The surface that this nanobody covered on a yeast prefoldin subunit 1 was almost entirely helical. It combined a stretch near the start of the target chain with another near its end, and it mixed hydrophobic side chains with charged and polar ones. All structures and binding outcomes described here came from computation, and none was measured.

Target sequence: MSMNPEALQKLLIEMDNQLNVSRAELSMCNLQLDRVNTNLNLIHLTTKSLNKLCNTKDNEAVWQGIGKAFVKNDVNSYLKEMSQDEKEFSESKENLNKKKNYLETTLDKTLENMTQIVGNVKK

Starting nanobody: EVQLVESGGGVVQPGGSLRLSCAASGFTLGDHLSYWYRQAAGIERELIASITRRGGTSYVDSVKGRFTISRDNSENTMYLQMNSLRAEDTGLYYCAKLISEDFSVTDQLLTNDLVWGQGTLVTVSS

The predicted pose of the binder on its target:
Amino acid sequence: MSMNPEALQKLLIEMDNQLNVSRAELSMCNLQLDRVNTNLNLIHLTTKSLNKLCNTKDNEAVWQGIGKAFVKNDVNSYLKEMSQDEKEFSESKENLNKKKNYLETTLDKTLENMTQIVGNVKK
Amino acid sequence: EVQLVESGGGVVQPGGSLRLSCAASGFTLGDHLSYWYRQAAGIERELIASITRRGGTSYVDSVKGRFTISRDNSENTMYLQMNSLRAEDTGLYYCAKLISEDFSVTDQLLTNDLVWGQGTLVTVSS
Repeated sequence: MSMNPEALQKLLIEMDNQLNVSRAELSMCNLQLDRVNTNLNLIHLTTKSLNKLCNTKDNEAVWQGIGKAFVKNDVNSYLKEMSQDEKEFSESKENLNKKKNYLETTLDKTLENMTQIVGNVKK
Repeated sequence: EVQLVESGGGVVQPGGSLRLSCAASGFTLGDHLSYWYRQAAGIERELIASITRRGGTSYVDSVKGRFTISRDNSENTMYLQMNSLRAEDTGLYYCAKLISEDFSVTDQLLTNDLVWGQGTLVTVSS
């Protein structure tokens, strides 16, 4: 069951590479979580403003930004779109948090295995 | 400045217990994988235990069941509880951490190019 020293060194180097890949994946996951949280915060602020400043009972017309243009929409349709977007971003946040936990657990397990391998090889 | 300072070593009878402490300064201990090593006379430093950022622990077979590594993040201190001590446990005990997890972890571990404390002496003698 034991490997020769050269094969073992190659295994440890490959585990270093796996650590680097997993760290990069975790960094990307954190960037995606930041983007999702920014969008959720924007949705929450916009929803609050529309409810405070617009007559939702009369379905007041509003201008909705779509990048380089604005489109006319009624306030209740805009609120409905934002509610759907909130559901989608919230689901993405949940999935990204699950992925983050998986990556963090994988990193810890890999480091623990490398430590045991090195400890057994040196003795 | 990054520092690790061990304490709690002493002279103890076989079957006795000691608790070692490793106080960290200049960094947050709980953000890093950390280790206990020991060194008997005439032998290279030997890894004996590790603790991960999330609190997972590992031990070499010679200490498993007798030693317990732990960490108190509020005190920025790592511990080694040593029970059922034997004469072969005599040595200088060090805490250590990787210089950086951004460099080859394998190279740091294989060459003992780590951040080290000064060590604390444990003598198990009848």

Residues were numbered sequentially along each chain, without an antibody numbering scheme. In the starting model, the binder's CDR2 loop lay against target residues from N101 to Q116, including the acidic E104, D108 and E112. CDR1 touched the target's L111 and T115. CDR3 spanned both stretches, meeting L12, D16, L19 and R23 in one and L111, M114, V118 and K122 in the other.

Each trial made one change to the binder and was compared with the reference, meaning the best design up to that point.

## Trial 1: T106L

The change T106L, in CDR3, strengthened predicted binding. Threonine had packed against the target's L12 and used its hydroxyl to hydrogen bond with D16 and the L12 backbone. Leucine gave up those side-chain bonds, kept the backbone bond to D16, and rested against L12, I13 and D16. Covering more of this partly hydrophobic patch probably outweighed the lost polar contacts, although contacts elsewhere shifted too. This variant became the reference.

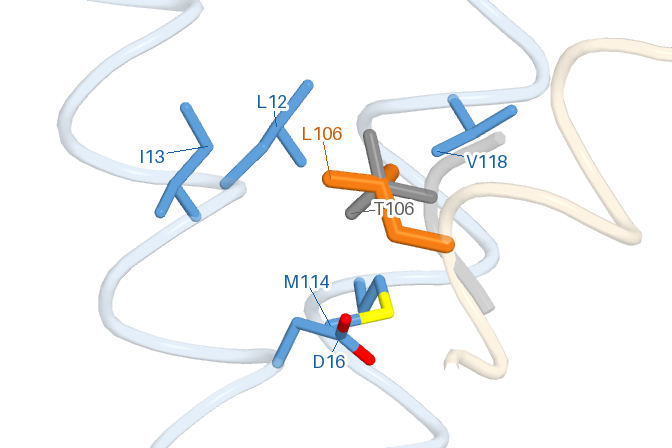
T106L, with the old side chain in gray, the new one in orange, and target residues L12, I13, D16, M114 and V118 in blue. Each close-up shows one of several predicted models, with close polar atoms joined by dashes; the description keeps to bonds found in a majority of the models.

## Trial 2: E101N

With E101N, also in CDR3, predicted binding was weaker. In the reference, glutamate lay against the target's R23, forming a salt bridge and a backbone hydrogen bond with it. Asparagine retained only the backbone bond. Being shorter and neutral, it was probably a poorer partner for the positively charged arginine, and E101 stayed.

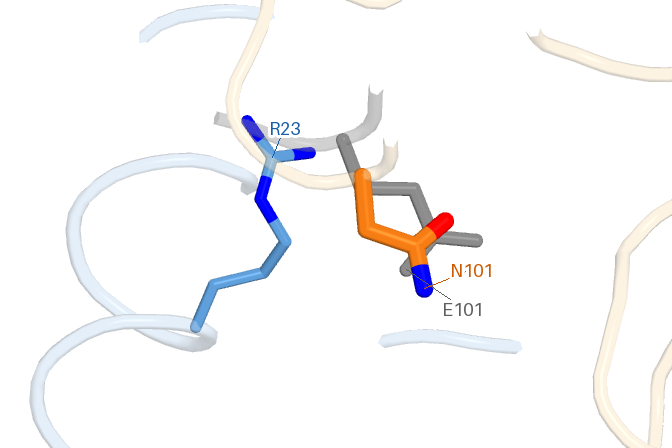
E101N beside the target's R23.

## Trial 3: E101R

Reversing the charge with E101R made predicted binding far weaker. The binder could no longer be placed reliably on the target, so there were no new contacts to interpret. Repulsion was a plausible contributor, since a positive side chain had replaced the acid that paired with the target's R23.

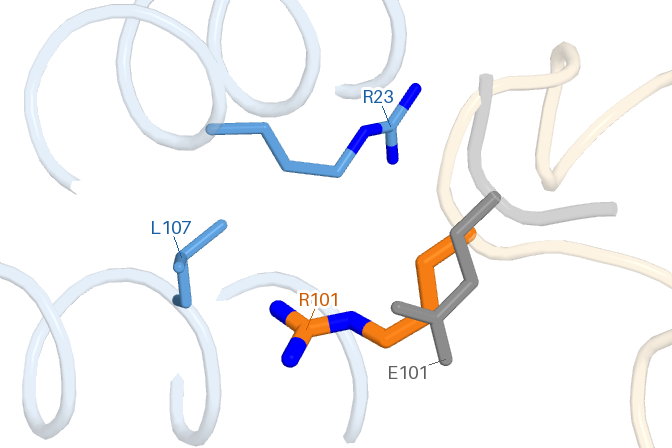
E101R with target residues R23 and L107.

## Trial 4: E101Y

An aromatic ring at the same position, E101Y, weakened predicted binding. Tyrosine only grazed the target's R23, and both the salt bridge and the backbone hydrogen bond were gone. Aromatic rings can stack favorably on arginine, but this one did not appear to replace what glutamate had supplied.

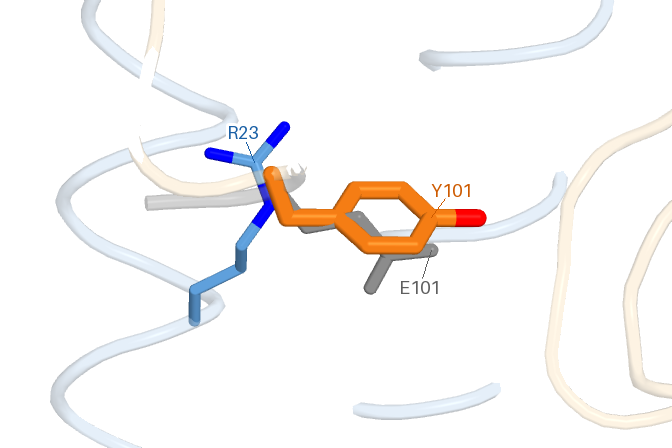
E101Y and the target's R23.

## Trial 5: S50R

After S50R, in CDR2, predicted binding was much weaker. The small serine had sat against the target's T115, whereas the arginine variant yielded no dependable model of the complex. A long, charged side chain may have been too much to accommodate so close to the target helix. Serine was kept.

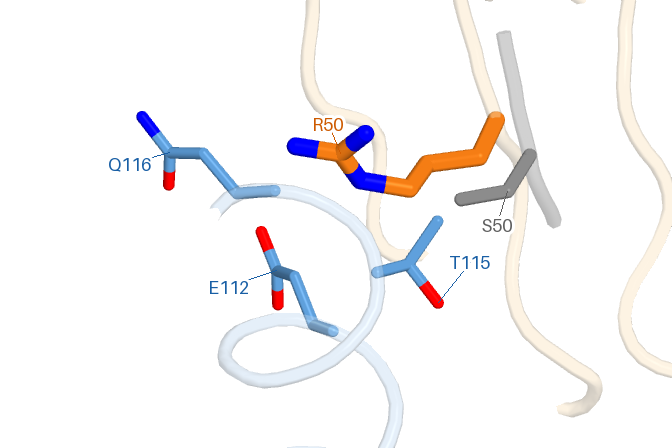
S50R with target residues E112, T115 and Q116.

## Trial 6: L106R

Back in CDR3, L106R greatly weakened predicted binding. Leucine had covered the target's L12, I13 and D16, and with arginine the binder's position became too uncertain to assign contacts. Although D16 offered a possible charge partner, the result suggested that the hydrophobic L12 and I13 mattered more in setting this position's preference. L106 remained in the reference.

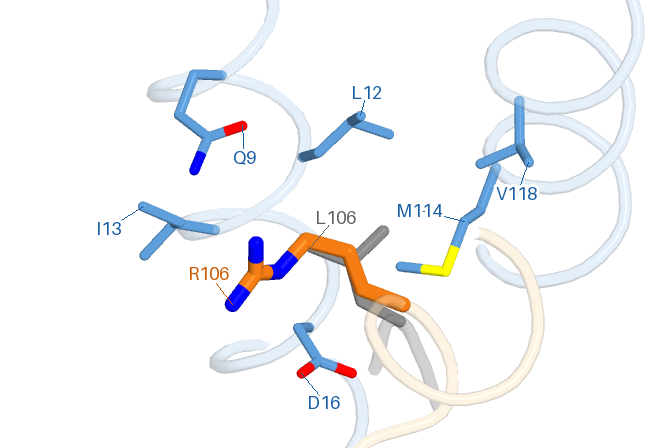
L106R among target residues including Q9, L12, I13 and D16.

## Trial 7: S34M

The CDR1 change S34M gave stronger predicted binding. Neither serine nor methionine made a consistent contact with the target, so direct contacts did not explain the gain. Elsewhere, binder L47 gained packing against target V118, binder S50 formed a hydrogen bond to target T115, and binder R54 formed a salt bridge with target E104. Methionine may have altered packing within the nanobody and thereby adjusted its binding face. The new reference carried both T106L and S34M.

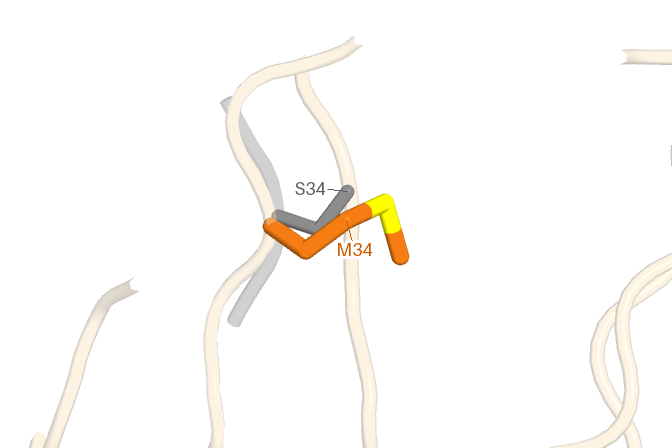
S34M, with no target residue near enough to be drawn.

## Trial 8: E101L

On this reference, E101L left predicted binding far weaker. Glutamate's only steady contact was now its backbone hydrogen bond to the target's R23, yet replacing it with leucine left no trustworthy bound arrangement. A purely hydrophobic side chain probably suited the neighborhood of that arginine poorly, although the contacts did not account for so large a loss.

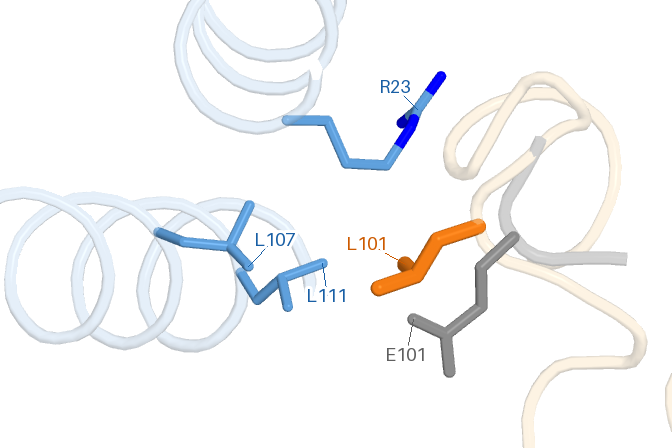
E101L with target residues R23, L107 and L111.

## Trial 9: S104Y

Introducing S104Y into CDR3 weakened predicted binding. Serine had hydrogen bonded to the target's D16, while tyrosine found no lasting partner. Both carry a hydroxyl, but tyrosine holds it much farther from the backbone, probably too far out for the same bond. Contacts also moved elsewhere, with binder Y35 taking over from S50 against the target's T115. The change was not kept.

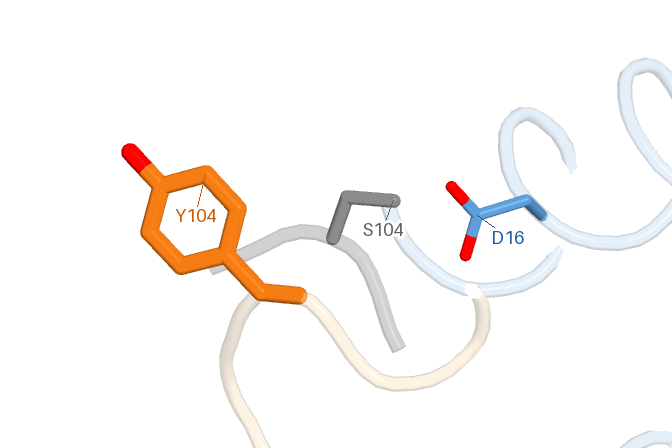
S104Y beside the target's D16.

## Trial 10: S50N

With S50N in CDR2, binding was predicted to be weaker. Serine had both packed against and hydrogen bonded to the target's T115, whereas asparagine merely brushed T115 and E112. Hydrogen bonds from binder T52 to target D108 and from the backbone of binder D61 to target N120 also disappeared. Together with S50R, this suggested a site with little room for anything larger than serine.

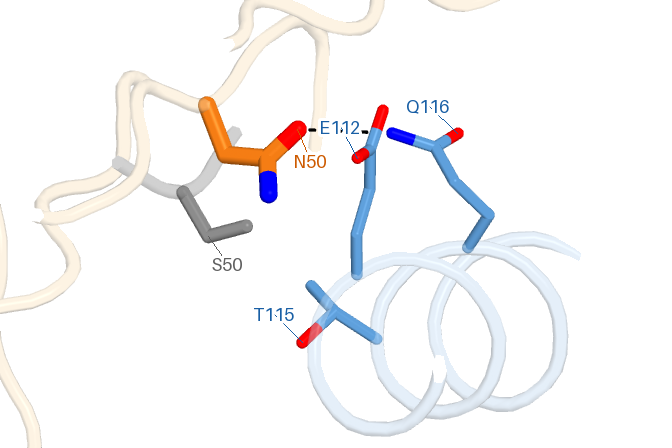
S50N with the target's E112, T115 and Q116.

## Trial 11: E101Y

E101Y was tried again, now alongside M34, and predicted binding was again weaker. This time tyrosine did lie against the target's R23, but the backbone hydrogen bond was lost, as were the contacts between binder S50 and target T115. The agreement across two references suggested that a ring was an inadequate substitute for glutamate even when it reached the arginine.

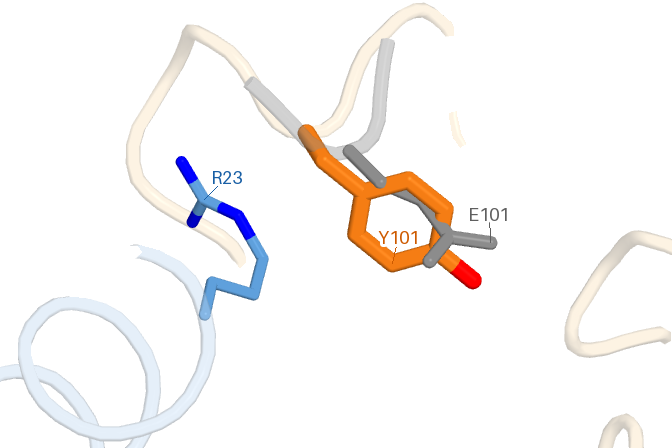
E101Y in the M34 background, beside the target's R23.

## Trial 12: E101D

Shortening the acid with E101D led to weaker predicted binding. Aspartate preserved the negative charge and the backbone bond to the target's R23, so the local contacts offered no clear explanation. Farther away, binder L47 and D61 lost their packing against target V118 and N120, respectively. Charge alone was apparently insufficient, and glutamate's extra reach may also have mattered.

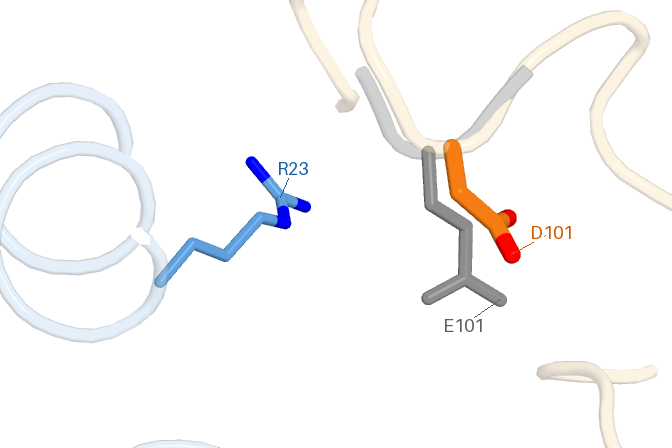
E101D next to the target's R23.

## Trial 13: T52N

In CDR2, T52N made predicted binding weaker. Threonine had packed against and hydrogen bonded to the target's D108. Asparagine kept the packing but bonded to E112 instead. Among other shifts, binder R53 gained a salt bridge with target D108, while binder S50 lost its hold on target T115. The new polar contacts seemingly did not compensate for disturbing the fit around threonine, which was retained.

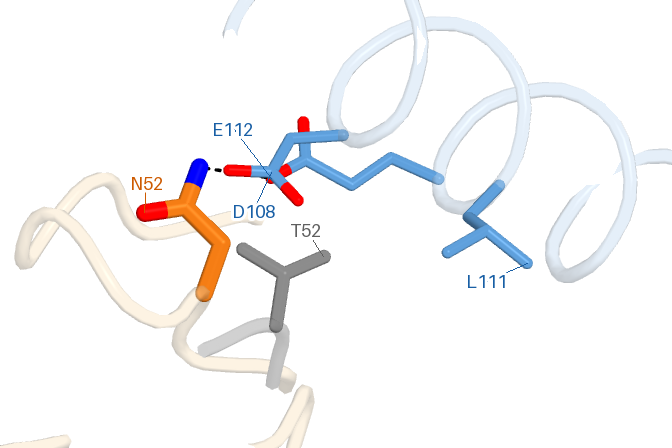
T52N with target residues D108, L111 and E112.

## Trial 14: G56Y

Adding a side chain in CDR2 through G56Y weakened predicted binding. Glycine had only skimmed the target's E112, and tyrosine did no more despite its size. Meanwhile, binder L47 lost contact with target V118, and binder S50 with target T115. Glycine permits backbone shapes that other residues adopt less easily, and the loop may have relied on that freedom.

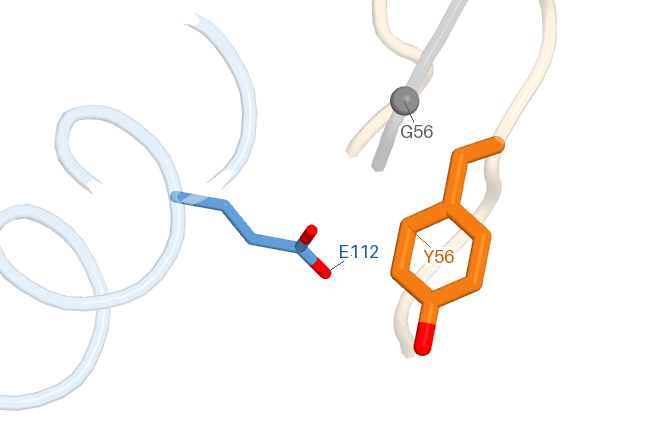
G56Y beside the target's E112.

## Trial 15: G56Q

Glutamine at that position, G56Q, also gave weaker predicted binding. Unlike glycine, it packed against the target's D108 and hydrogen bonded to E112, but the same L47 and S50 contacts vanished. Two quite different side chains had now fared worse, consistent with a backbone preference for glycine. Added local contacts did not guarantee a better interface overall.

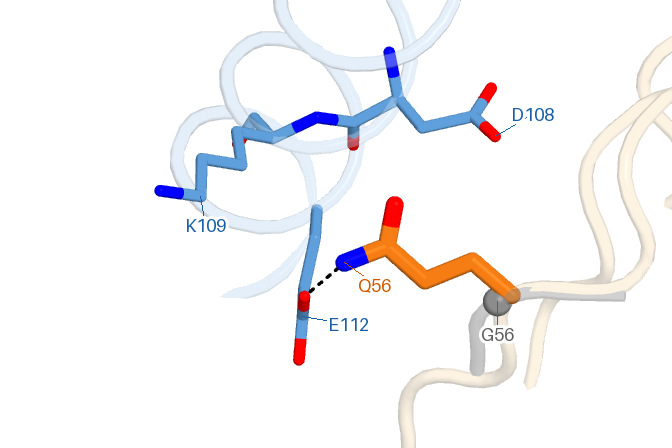
G56Q with target residues D108, K109 and E112.

## Trial 16: L33V

The change L33V, in CDR1, strengthened predicted binding. Leucine and valine both rested against the target's L111, and the only difference elsewhere was lost packing between binder L109 and target V118. The contacts therefore left the gain unexplained, though the more compact valine may have fitted against L111 with less crowding. V33 joined M34 and L106 in the reference.

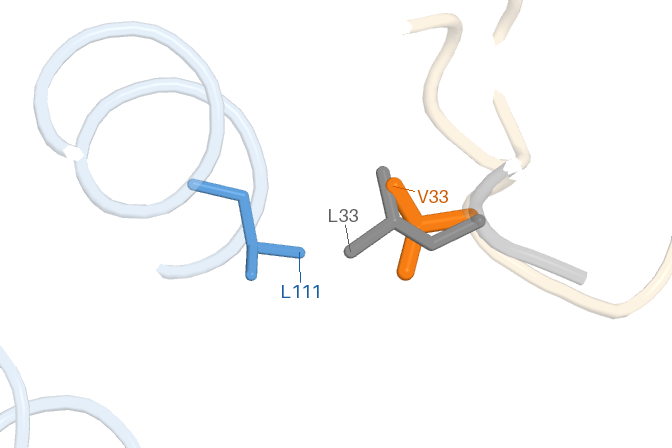
L33V beside the target's L111.

## Trial 17: Y59S

With Y59S, in CDR2, predicted binding was essentially unchanged. Both residues hydrogen bonded to the target's Q116 through their backbone, which probably explained why the ring was dispensable. Binder S58 and K64 gained hydrogen bonds to Q116 without an evident net benefit, and the reference kept Y59.

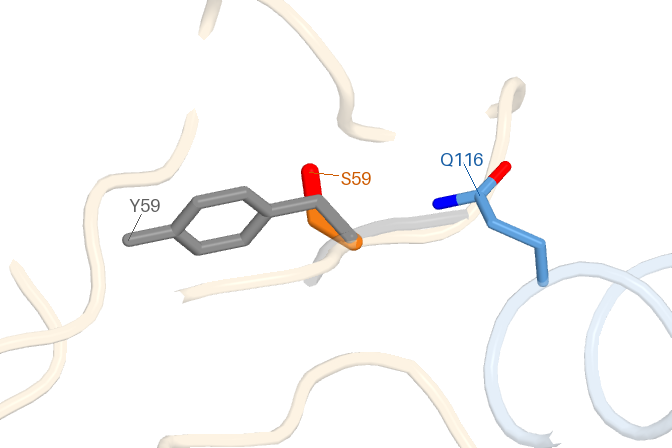
Y59S next to the target's Q116.

## What the predictions favored

The best design of the series combined L33V, S34M and T106L. Its predicted binding was far stronger than that of the starting nanobody, and its interface was modelled with moderate confidence.

Final nanobody: EVQLVESGGGVVQPGGSLRLSCAASGFTLGDHVMYWYRQAAGIERELIASITRRGGTSYVDSVKGRFTISRDNSENTMYLQMNSLRAEDTGLYYCAKLISEDFSVLDQLLTNDLVWGQGTLVTVSS

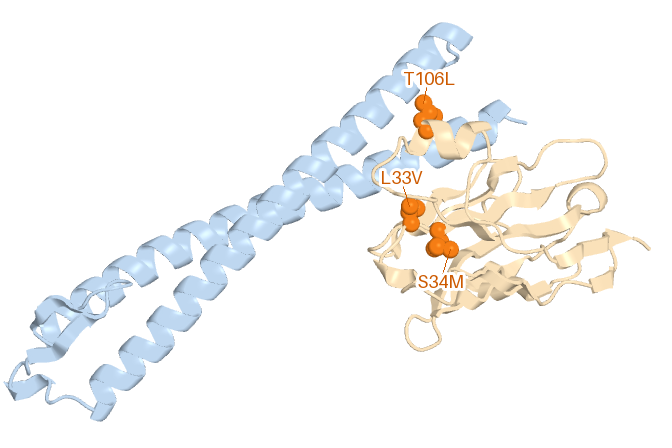
The whole final complex, with the target in pale blue, the binder in pale orange, and the changed side chains V33, M34 and L106 as orange spheres.

In CDR3, the predictions favored hydrophobic leucine at 106 against the target's L12 and I13, a short hydroxyl side chain at 104 for D16, and glutamate at 101 beside R23. Binder V105, L109, L110 and N112 extended the interface across the target's L19, L111, M114, V118 and K122, but were never varied. Neither were binder R53 and R54, which paired with the target's E104, or the framework residues L47, V60 and D61, which lay around its G119 and N120.

In CDR1 and CDR2, the predictions favored compact residues facing the target helix: valine at 33 against L111, serine at 50 against T115, threonine at 52 against D108, and glycine at 56 near E112. Methionine was preferred to serine at 34, probably for an indirect reason, while position 59 made its contact through the backbone and accepted either tyrosine or serine.

The changes most strongly disfavored were arginine at binder positions 50, 101 or 106 and leucine at 101. The predictions also argued against the other replacements tried for E101, and against added bulk at 50, 52, 56 or 104, even where a larger side chain offered a new hydrogen bond.